# Side-chain changes in a minibinder against an OmpR/PhoB-type domain

A valine stands out from a helix of the target, an OmpR/PhoB-type domain-containing protein from Micrococcales, offering a small hydrophobic patch among many charged and polar neighbours. A 76-residue minibinder is modelled against this helix.

Target sequence: MAIGDDSGLDDGRVLVRGDLVVEVPARCVRVADRPVPLTRSEFEILVALAERAGQPVSKDELAVAVAVHGPHAVPTPTDSDRRSIEVHMANLRKKLADGSGDRTAISTVRGLGYRLAPEVRVPSQRDGSAG

Starting binder: SPSFLEFLDEEDQEDLREMMREFFERNPEIGRQFAERRLGRSPGFDFDPEFFRRVNFDLVQDFLEESGAYDAFLAA

Modelled complex:
Amino acid sequence: MAIGDDSGLDDGRVLVRGDLVVEVPARCVRVADRPVPLTRSEFEILVALAERAGQPVSKDELAVAVAVHGPHAVPTPTDSDRRSIEVHMANLRKKLADGSGDRTAISTVRGLGYRLAPEVRVPSQRDGSAG
Amino acid sequence: SPSFLEFLDEEDQEDLREMMREFFERNPEIGRQFAERRLGRSPGFDFDPEFFRRVNFDLVQDFLEESGAYDAFLAA
Repeated sequence: MAIGDDSGLDDGRVLVRGDLVVEVPARCVRVADRPVPLTRSEFEILVALAERAGQPVSKDELAVAVAVHGPHAVPTPTDSDRRSIEVHMANLRKKLADGSGDRTAISTVRGLGYRLAPEVRVPSQRDGSAG
Repeated sequence: SPSFLEFLDEEDQEDLREMMREFFERNPEIGRQFAERRLGRSPGFDFDPEFFRRVNFDLVQDFLEESGAYDAFLAA
């Protein structure tokens, strides 16, 4: 067991949501087996969404999640913190969509926040030719 | 490819435009450098309120990243 008395995270934890695979201790993200390089804030947002896949997560909750794993551990979210989540979300969505064209993995639930699909599916040719 | 704003709904787009406006108001030298280097404007160019409704945010983001101001923008 490596360094880690972080409460709340399982160092062996892998989150699988369809084509999305998040290896939390390794801090690695793949979509349809392709690595997706994320910044630290983008990764924390994705983990928070994936832990609650199918359910909305508010901007305030995401701002707290980013701050808990940052240098300042106990924030009261400000308007600036919430706006930063919007920028991180746009970049995260773009990175997840690059190479796939699918923008549906993370949806906005108006008034409630953002939601990761319970099963992320990258559109591909799902034809039955040759199977 | 889709622009950055296409990954935000209308409400979040408005928040982002307000964020840009506030940042350039608080950092006028950065705004003047943006106008000169990306818009080809003279050094005395002044941003009017409608500018931030029309500006290409991808151009702003690219500039902030190249100039080293992006982290300060996010923290503002």

Every structure here is computed, and every verdict rests on a prediction of the interface, with no affinity measured.

That valine is Val87. In the starting model, the binder meets it and the surrounding surface with its N-terminal loop and helices 1 and 5. Each trial makes one change to the template, meaning the best design so far.

## Trial 1: Glu18→Met

Binder Glu18, in helix 1, only grazes target Arg83. Grafting Glu18→Met onto the template leaves its predicted grip essentially unchanged.

Methionine grazes Arg83 too, while binder Leu16 settles against target Val87. The glutamate's charge seems to contribute little this far from Arg83. The starting design remains the template.

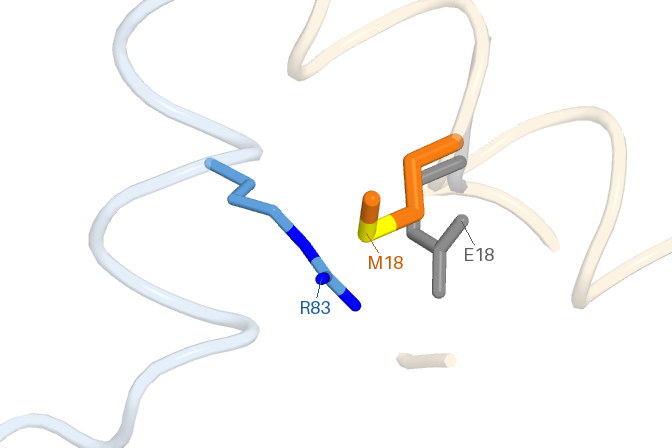
Glu18→Met beside target Arg83, with the old side chain in gray, the new one in orange and the target's residues in blue. Here and below, any dashes link polar atoms that lie close in one sampled model; the description keeps to bonds found in a majority of the models.

## Trial 2: Ala75→Tyr

Near the end of helix 5, binder Ala75 brushes target Ser80. The Ala75→Tyr form is predicted to grip the target about as tightly as the template.

Tyrosine rests against target Ser84, but two hydrogen bonds disappear: binder Tyr70 to target Asn91, and a backbone bond between binder Leu74 and Ser84. Gain and losses may cancel, and the change is not kept.

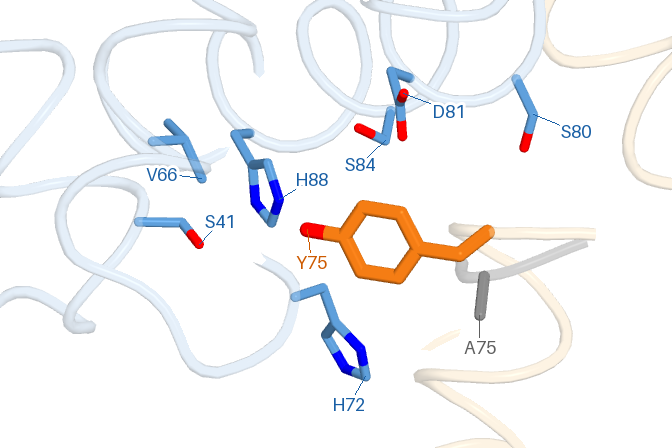
Ala75→Tyr among target residues including Ser80, Asp81, Ser84 and His88.

## Trial 3: Phe7→Asp

Phe7, in the binder's N-terminal loop, lies against target Ala90, Arg93, Lys94 and Arg103, with a backbone hydrogen bond to Arg93. If the binder acquires Phe7→Asp, the complex is expected to be less stable.

The variant cannot be placed reliably, so its contacts are unknown. An acid might seem suited to these basic residues, but arginine and lysine also have long hydrocarbon stems, which a ring probably covers much better. Phe7 stays.

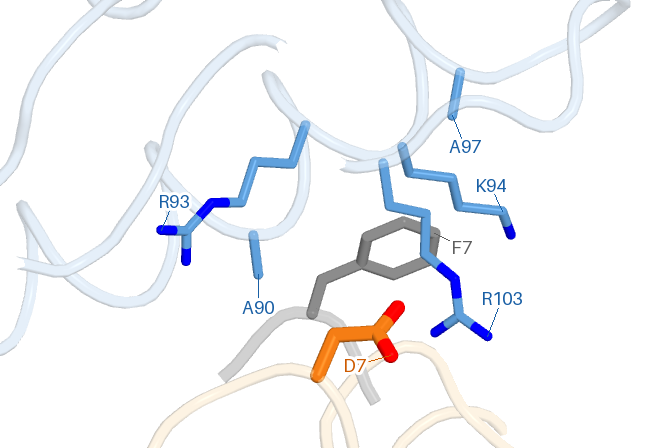
Phe7→Asp laid onto the template's pose, with target Ala90, Arg93, Lys94, Ala97 and Arg103.

## Trial 4: Asp12→Pro

Binder Asp12, in helix 1, forms a salt bridge with target Lys59 and a hydrogen bond with target Tyr114, while touching the target's like-charged Glu86. Bottom line on Asp12→Pro: poorer predicted binding.

No dependable model of the complex emerges. Proline's side chain can supply neither polar interaction, and it may also distort the helix. The template keeps its aspartate.

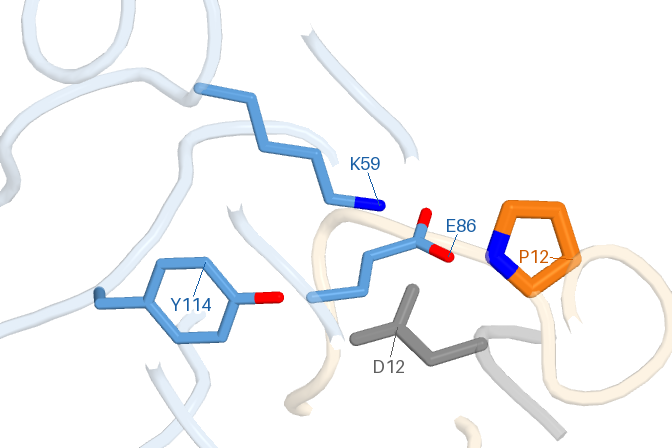
Asp12→Pro laid onto the template's pose, with target Lys59, Glu86 and Tyr114.

## Trial 5: Asp12→Arg

This change reverses the charge of binder Asp12, which contacts target Lys59, Glu86 and Tyr114. The Asp12→Arg variant is predicted to bind worse.

Its position on the target is uncertain. Arginine could in principle pair with Glu86, but would repel Lys59. Taken with the proline result, this suggests that the bonds to Lys59 and Tyr114 outweigh the cost of a nearby acid. Asp12 is retained.

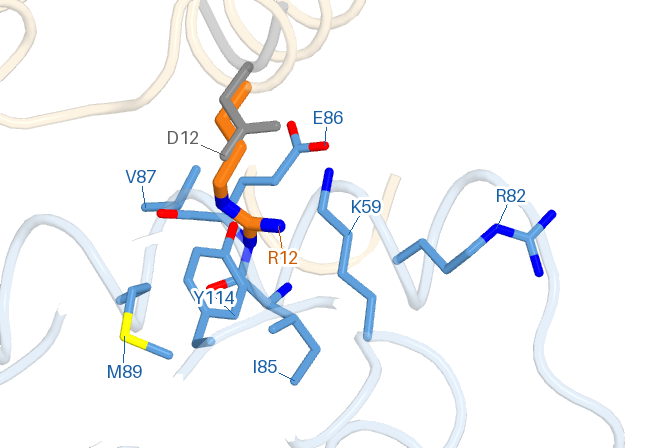
Asp12→Arg laid onto the template's pose, among target residues including Lys59, Arg82, Glu86 and Tyr114.

## Trial 6: Leu16→Val

Binder Leu16, in helix 1, makes only glancing contact with target Glu86 and Val87. Grafting Leu16→Val onto the template greatly improves its modelled grip.

Valine nestles against Val87. Elsewhere, binder Pro2 gains a backbone hydrogen bond to target Lys94, binder Glu6 loses its salt bridge to target Arg103, and binder Tyr70 loses its hydrogen bond to target Asn91. The shorter, branched side chain may let the binder seat itself better over Val87. This variant becomes the template.

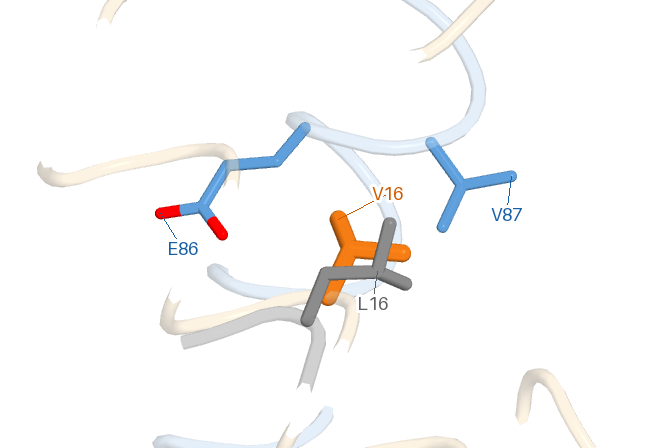
Leu16→Val beside target Glu86 and Val87.

## Trial 7: Phe4→Ala

In the current template, binder loop residue Phe4 leans on target Ala90 and Lys94. The Phe4→Ala form is predicted to grip the target much more tightly.

Alanine keeps both contacts and adds target Asn91, while binder Phe57 now reaches target Val87. A smaller residue touching more of the target suggests that the ring was propping the surfaces apart. Ala4 joins Val16 in the template.

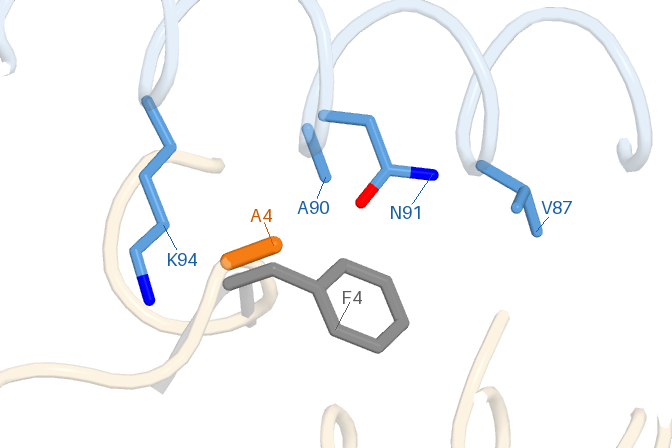
Phe4→Ala with target Val87, Ala90, Asn91 and Lys94.

## Trial 8: Ala75→Gly

Binder Ala75, in helix 5, now has a backbone hydrogen bond to target Ser80. With Ala75→Gly, the complex is expected to be about as stable as before.

Glycine only skims Ser80. Since neither tyrosine nor glycine shifts the result, this position near the chain's end appears to bear little load. Ala75 stays.

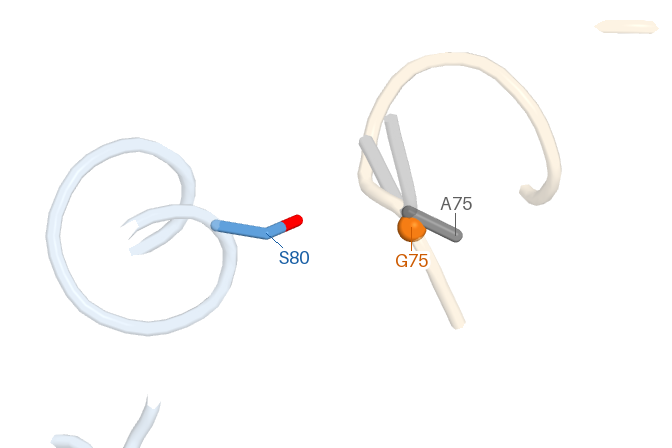
Ala75→Gly next to target Ser80.

## Trial 9: Ala4→Leu

Ala4, in the binder's loop, sits against target Ala90, Asn91 and Lys94. Bottom line on Ala4→Leu: predicted binding is essentially unaffected.

Leucine touches the same residues, binder Pro2 meets target Arg103, and binder Leu74 rests on target Ser84. Position 4 therefore need not be tiny. The trouble with phenylalanine is more likely its broad, rigid ring. The template keeps Ala4.

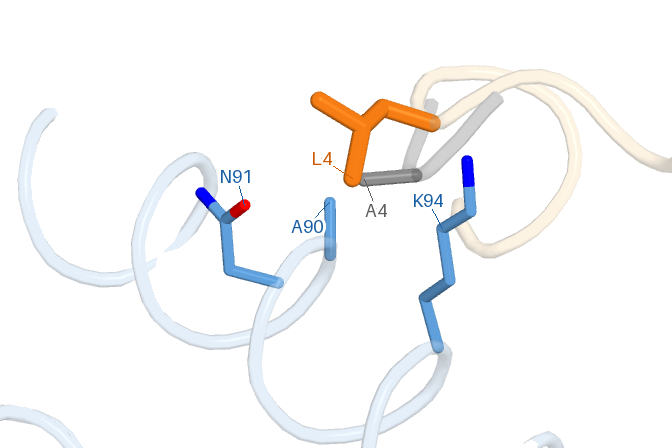
Ala4→Leu with target Ala90, Asn91 and Lys94.

## Trial 10: Leu5→Phe

The next binder loop residue, Leu5, scarcely reaches target Ala90. The Leu5→Phe variant is predicted to bind far worse.

Phenylalanine finds no consistent partner on the target. Binder Ser1 gains a hydrogen bond to target Lys94, but binder Asp58 loses its salt bridge to that lysine, and binder Leu8 leaves target Glu86 and Met89. Leu5 may help position the loop in a way the larger ring disrupts. It is retained.

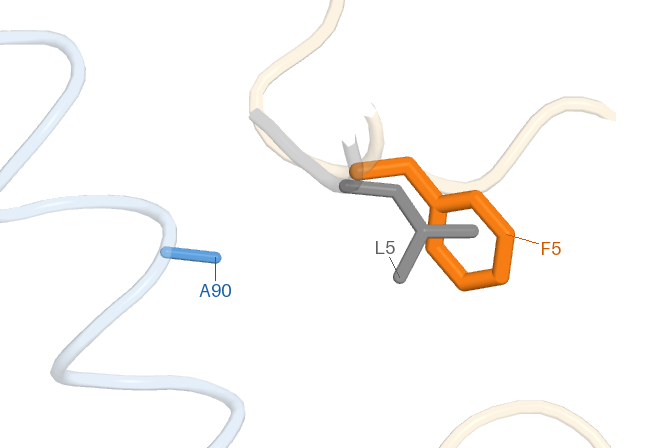
Leu5→Phe near target Ala90.

## Trial 11: Phe57→Leu

From helix 4, binder Phe57 presses on target Val87. Grafting Phe57→Leu onto the template leaves its computed grip much the same.

Leucine gives up Val87 and just brushes target Ala90. Binder Val16 adds contact with target Glu86, while binder Ala4 parts from target Lys94. The ring seems dispensable, perhaps because other residues still cover Val87. The template is unchanged.

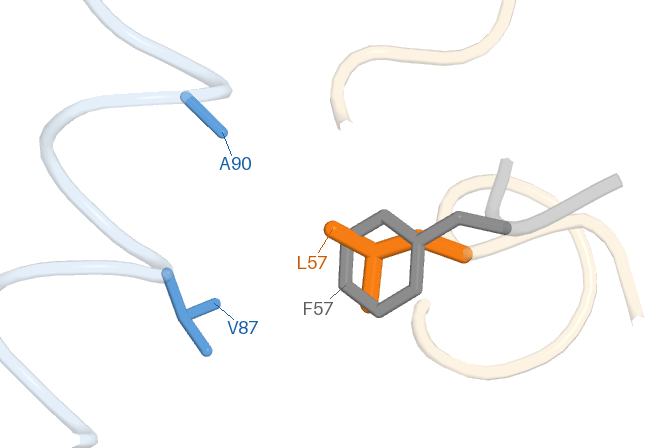
Phe57→Leu with target Val87 and Ala90.

## Trial 12: Pro2→Gln

Binder Pro2, in the N-terminal loop, makes a backbone hydrogen bond to target Lys94. The Pro2→Gln form is modelled as gripping the target about as tightly.

Glutamine preserves that bond and adds another to target Arg103. A hydrogen bond at the rim of an interface competes with water, which may explain the lack of benefit. Pro2 stays.

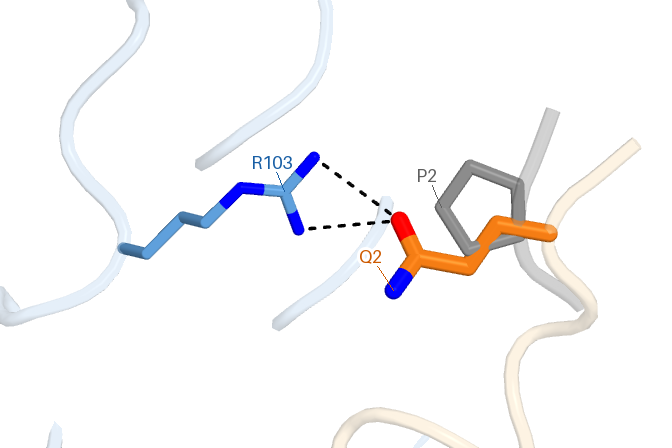
Pro2→Gln beside target Arg103.

## Trial 13: Asp9→Trp

Binder Asp9, in the loop leading into helix 1, has only a faint contact with target Thr108. If the binder acquires Asp9→Trp, the complex is expected to be far less stable.

Tryptophan makes no lasting contact with the target. Binder Glu11 gains a salt bridge to target Arg110, while the one between binder Asp58 and target Lys94 breaks. These contacts hardly explain so large a drop. Aspartate often caps the start of a helix, so its role could be structural. The change is dropped.

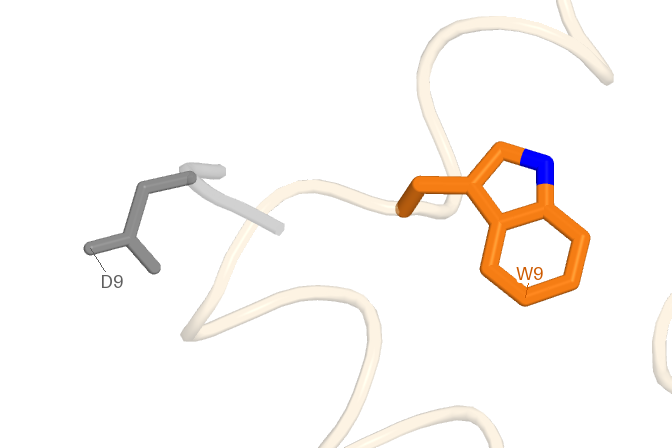
Asp9→Trp with the old binder laid onto the new pose and no target residue close enough to be drawn.

## Trial 14: Met19→Asp

Binder Met19, in helix 1, lies across target Arg83 and Val87. Bottom line on Met19→Asp: much poorer predicted binding.

Aspartate loses Val87 and merely grazes Arg83, without forming a salt bridge. Binder Leu74 also trades its backbone hydrogen bond to target Ser84 for simple packing. The likely cost is replacing a long nonpolar cover for Val87 with a short, charged group. Met19 stays.

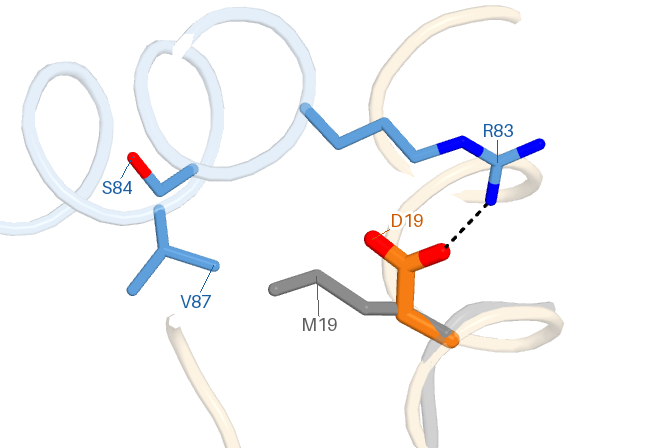
Met19→Asp with target Arg83, Ser84 and Val87.

## Trial 15: Phe7→Gln

Binder loop residue Phe7 now contacts target Arg93, Lys94, Ala97 and Arg103, and still has its backbone hydrogen bond to Arg93. The Phe7→Gln variant is expected to bind worse.

Glutamine keeps the backbone bond and the contacts with Arg93 and Lys94, but loses Ala97 and Arg103. As with aspartate, a smaller polar group seems unable to replace the ring's broad surface. Phe7 is retained.

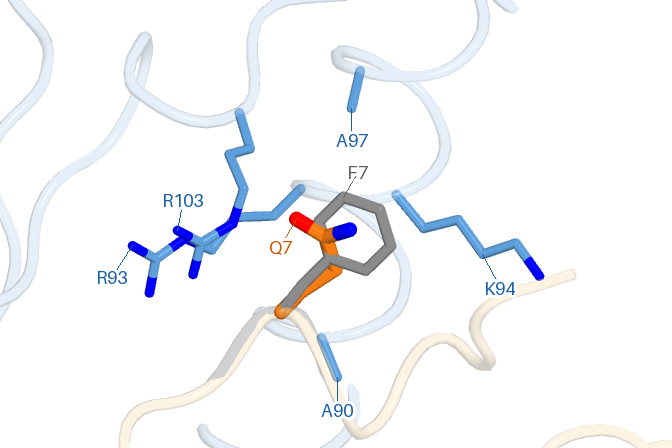
Phe7→Gln with target Ala90, Arg93, Lys94, Ala97 and Arg103.

## Trial 16: Val16→Ser

Binder Val16, in helix 1, sits directly against target Val87. Grafting Val16→Ser onto the template sharply loosens its predicted grip.

Serine makes only marginal contact with target Glu86 and Val87. It is probably too small and polar for this spot, whereas leucine seems too long to fit well. The template keeps Val16.

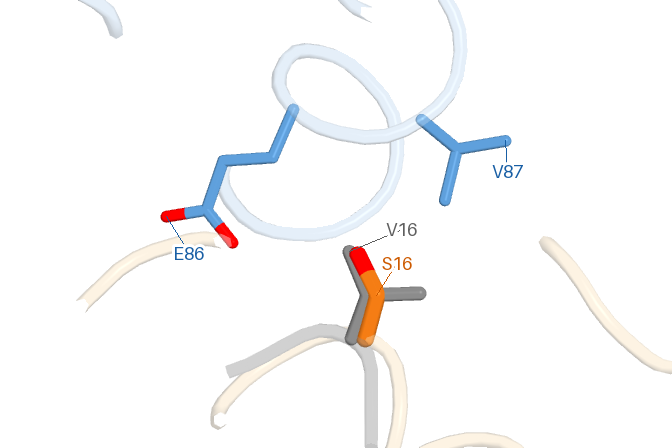
Val16→Ser beside target Glu86 and Val87.

## The best design

The best design carries Phe4→Ala/Leu16→Val. It ranks far above the start in predicted binding, and its interface is modelled with confidence.

Final binder: SPSALEFLDEEDQEDVREMMREFFERNPEIGRQFAERRLGRSPGFDFDPEFFRRVNFDLVQDFLEESGAYDAFLAA

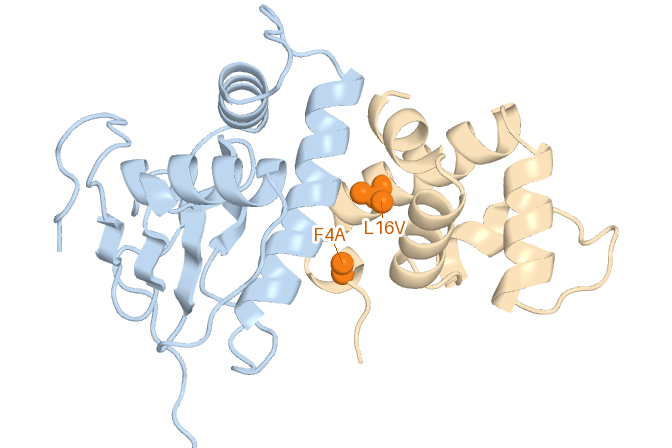
The whole final complex, with the target in pale blue, the binder in pale orange and the Phe4→Ala/Leu16→Val side chains as orange spheres.

## What this target wants from a binder

The predictions favor a close nonpolar fit around target Val87. Binder position 16 does best with compact valine, well ahead of leucine or serine, and position 19 with long, hydrophobic methionine over aspartate. Binder Phe57 and Leu74 complete this patch, although leucine serves about equally at 57.

Further along the target helix, the models favor an aromatic ring at binder position 7, spread over target Arg93, Lys94, Ala97 and Arg103. At position 4 they prefer alanine or leucine to phenylalanine. Aspartate is the favored residue at position 12, where it pairs with target Lys59 and Tyr114. Binder Glu22, Asp58 and Gln61 add polar links to target Arg83, Lys94 and Asn91 respectively, though no trial changes them.

The predictions argue against swapping hydrophobic contacts for acids just because basic residues are close. They also disfavor large rings at binder positions 5 and 9, where leucine and aspartate matter despite minimal target contact. Positions 2, 18 and 75 tolerate the changes tried, with no clear gain in predicted binding.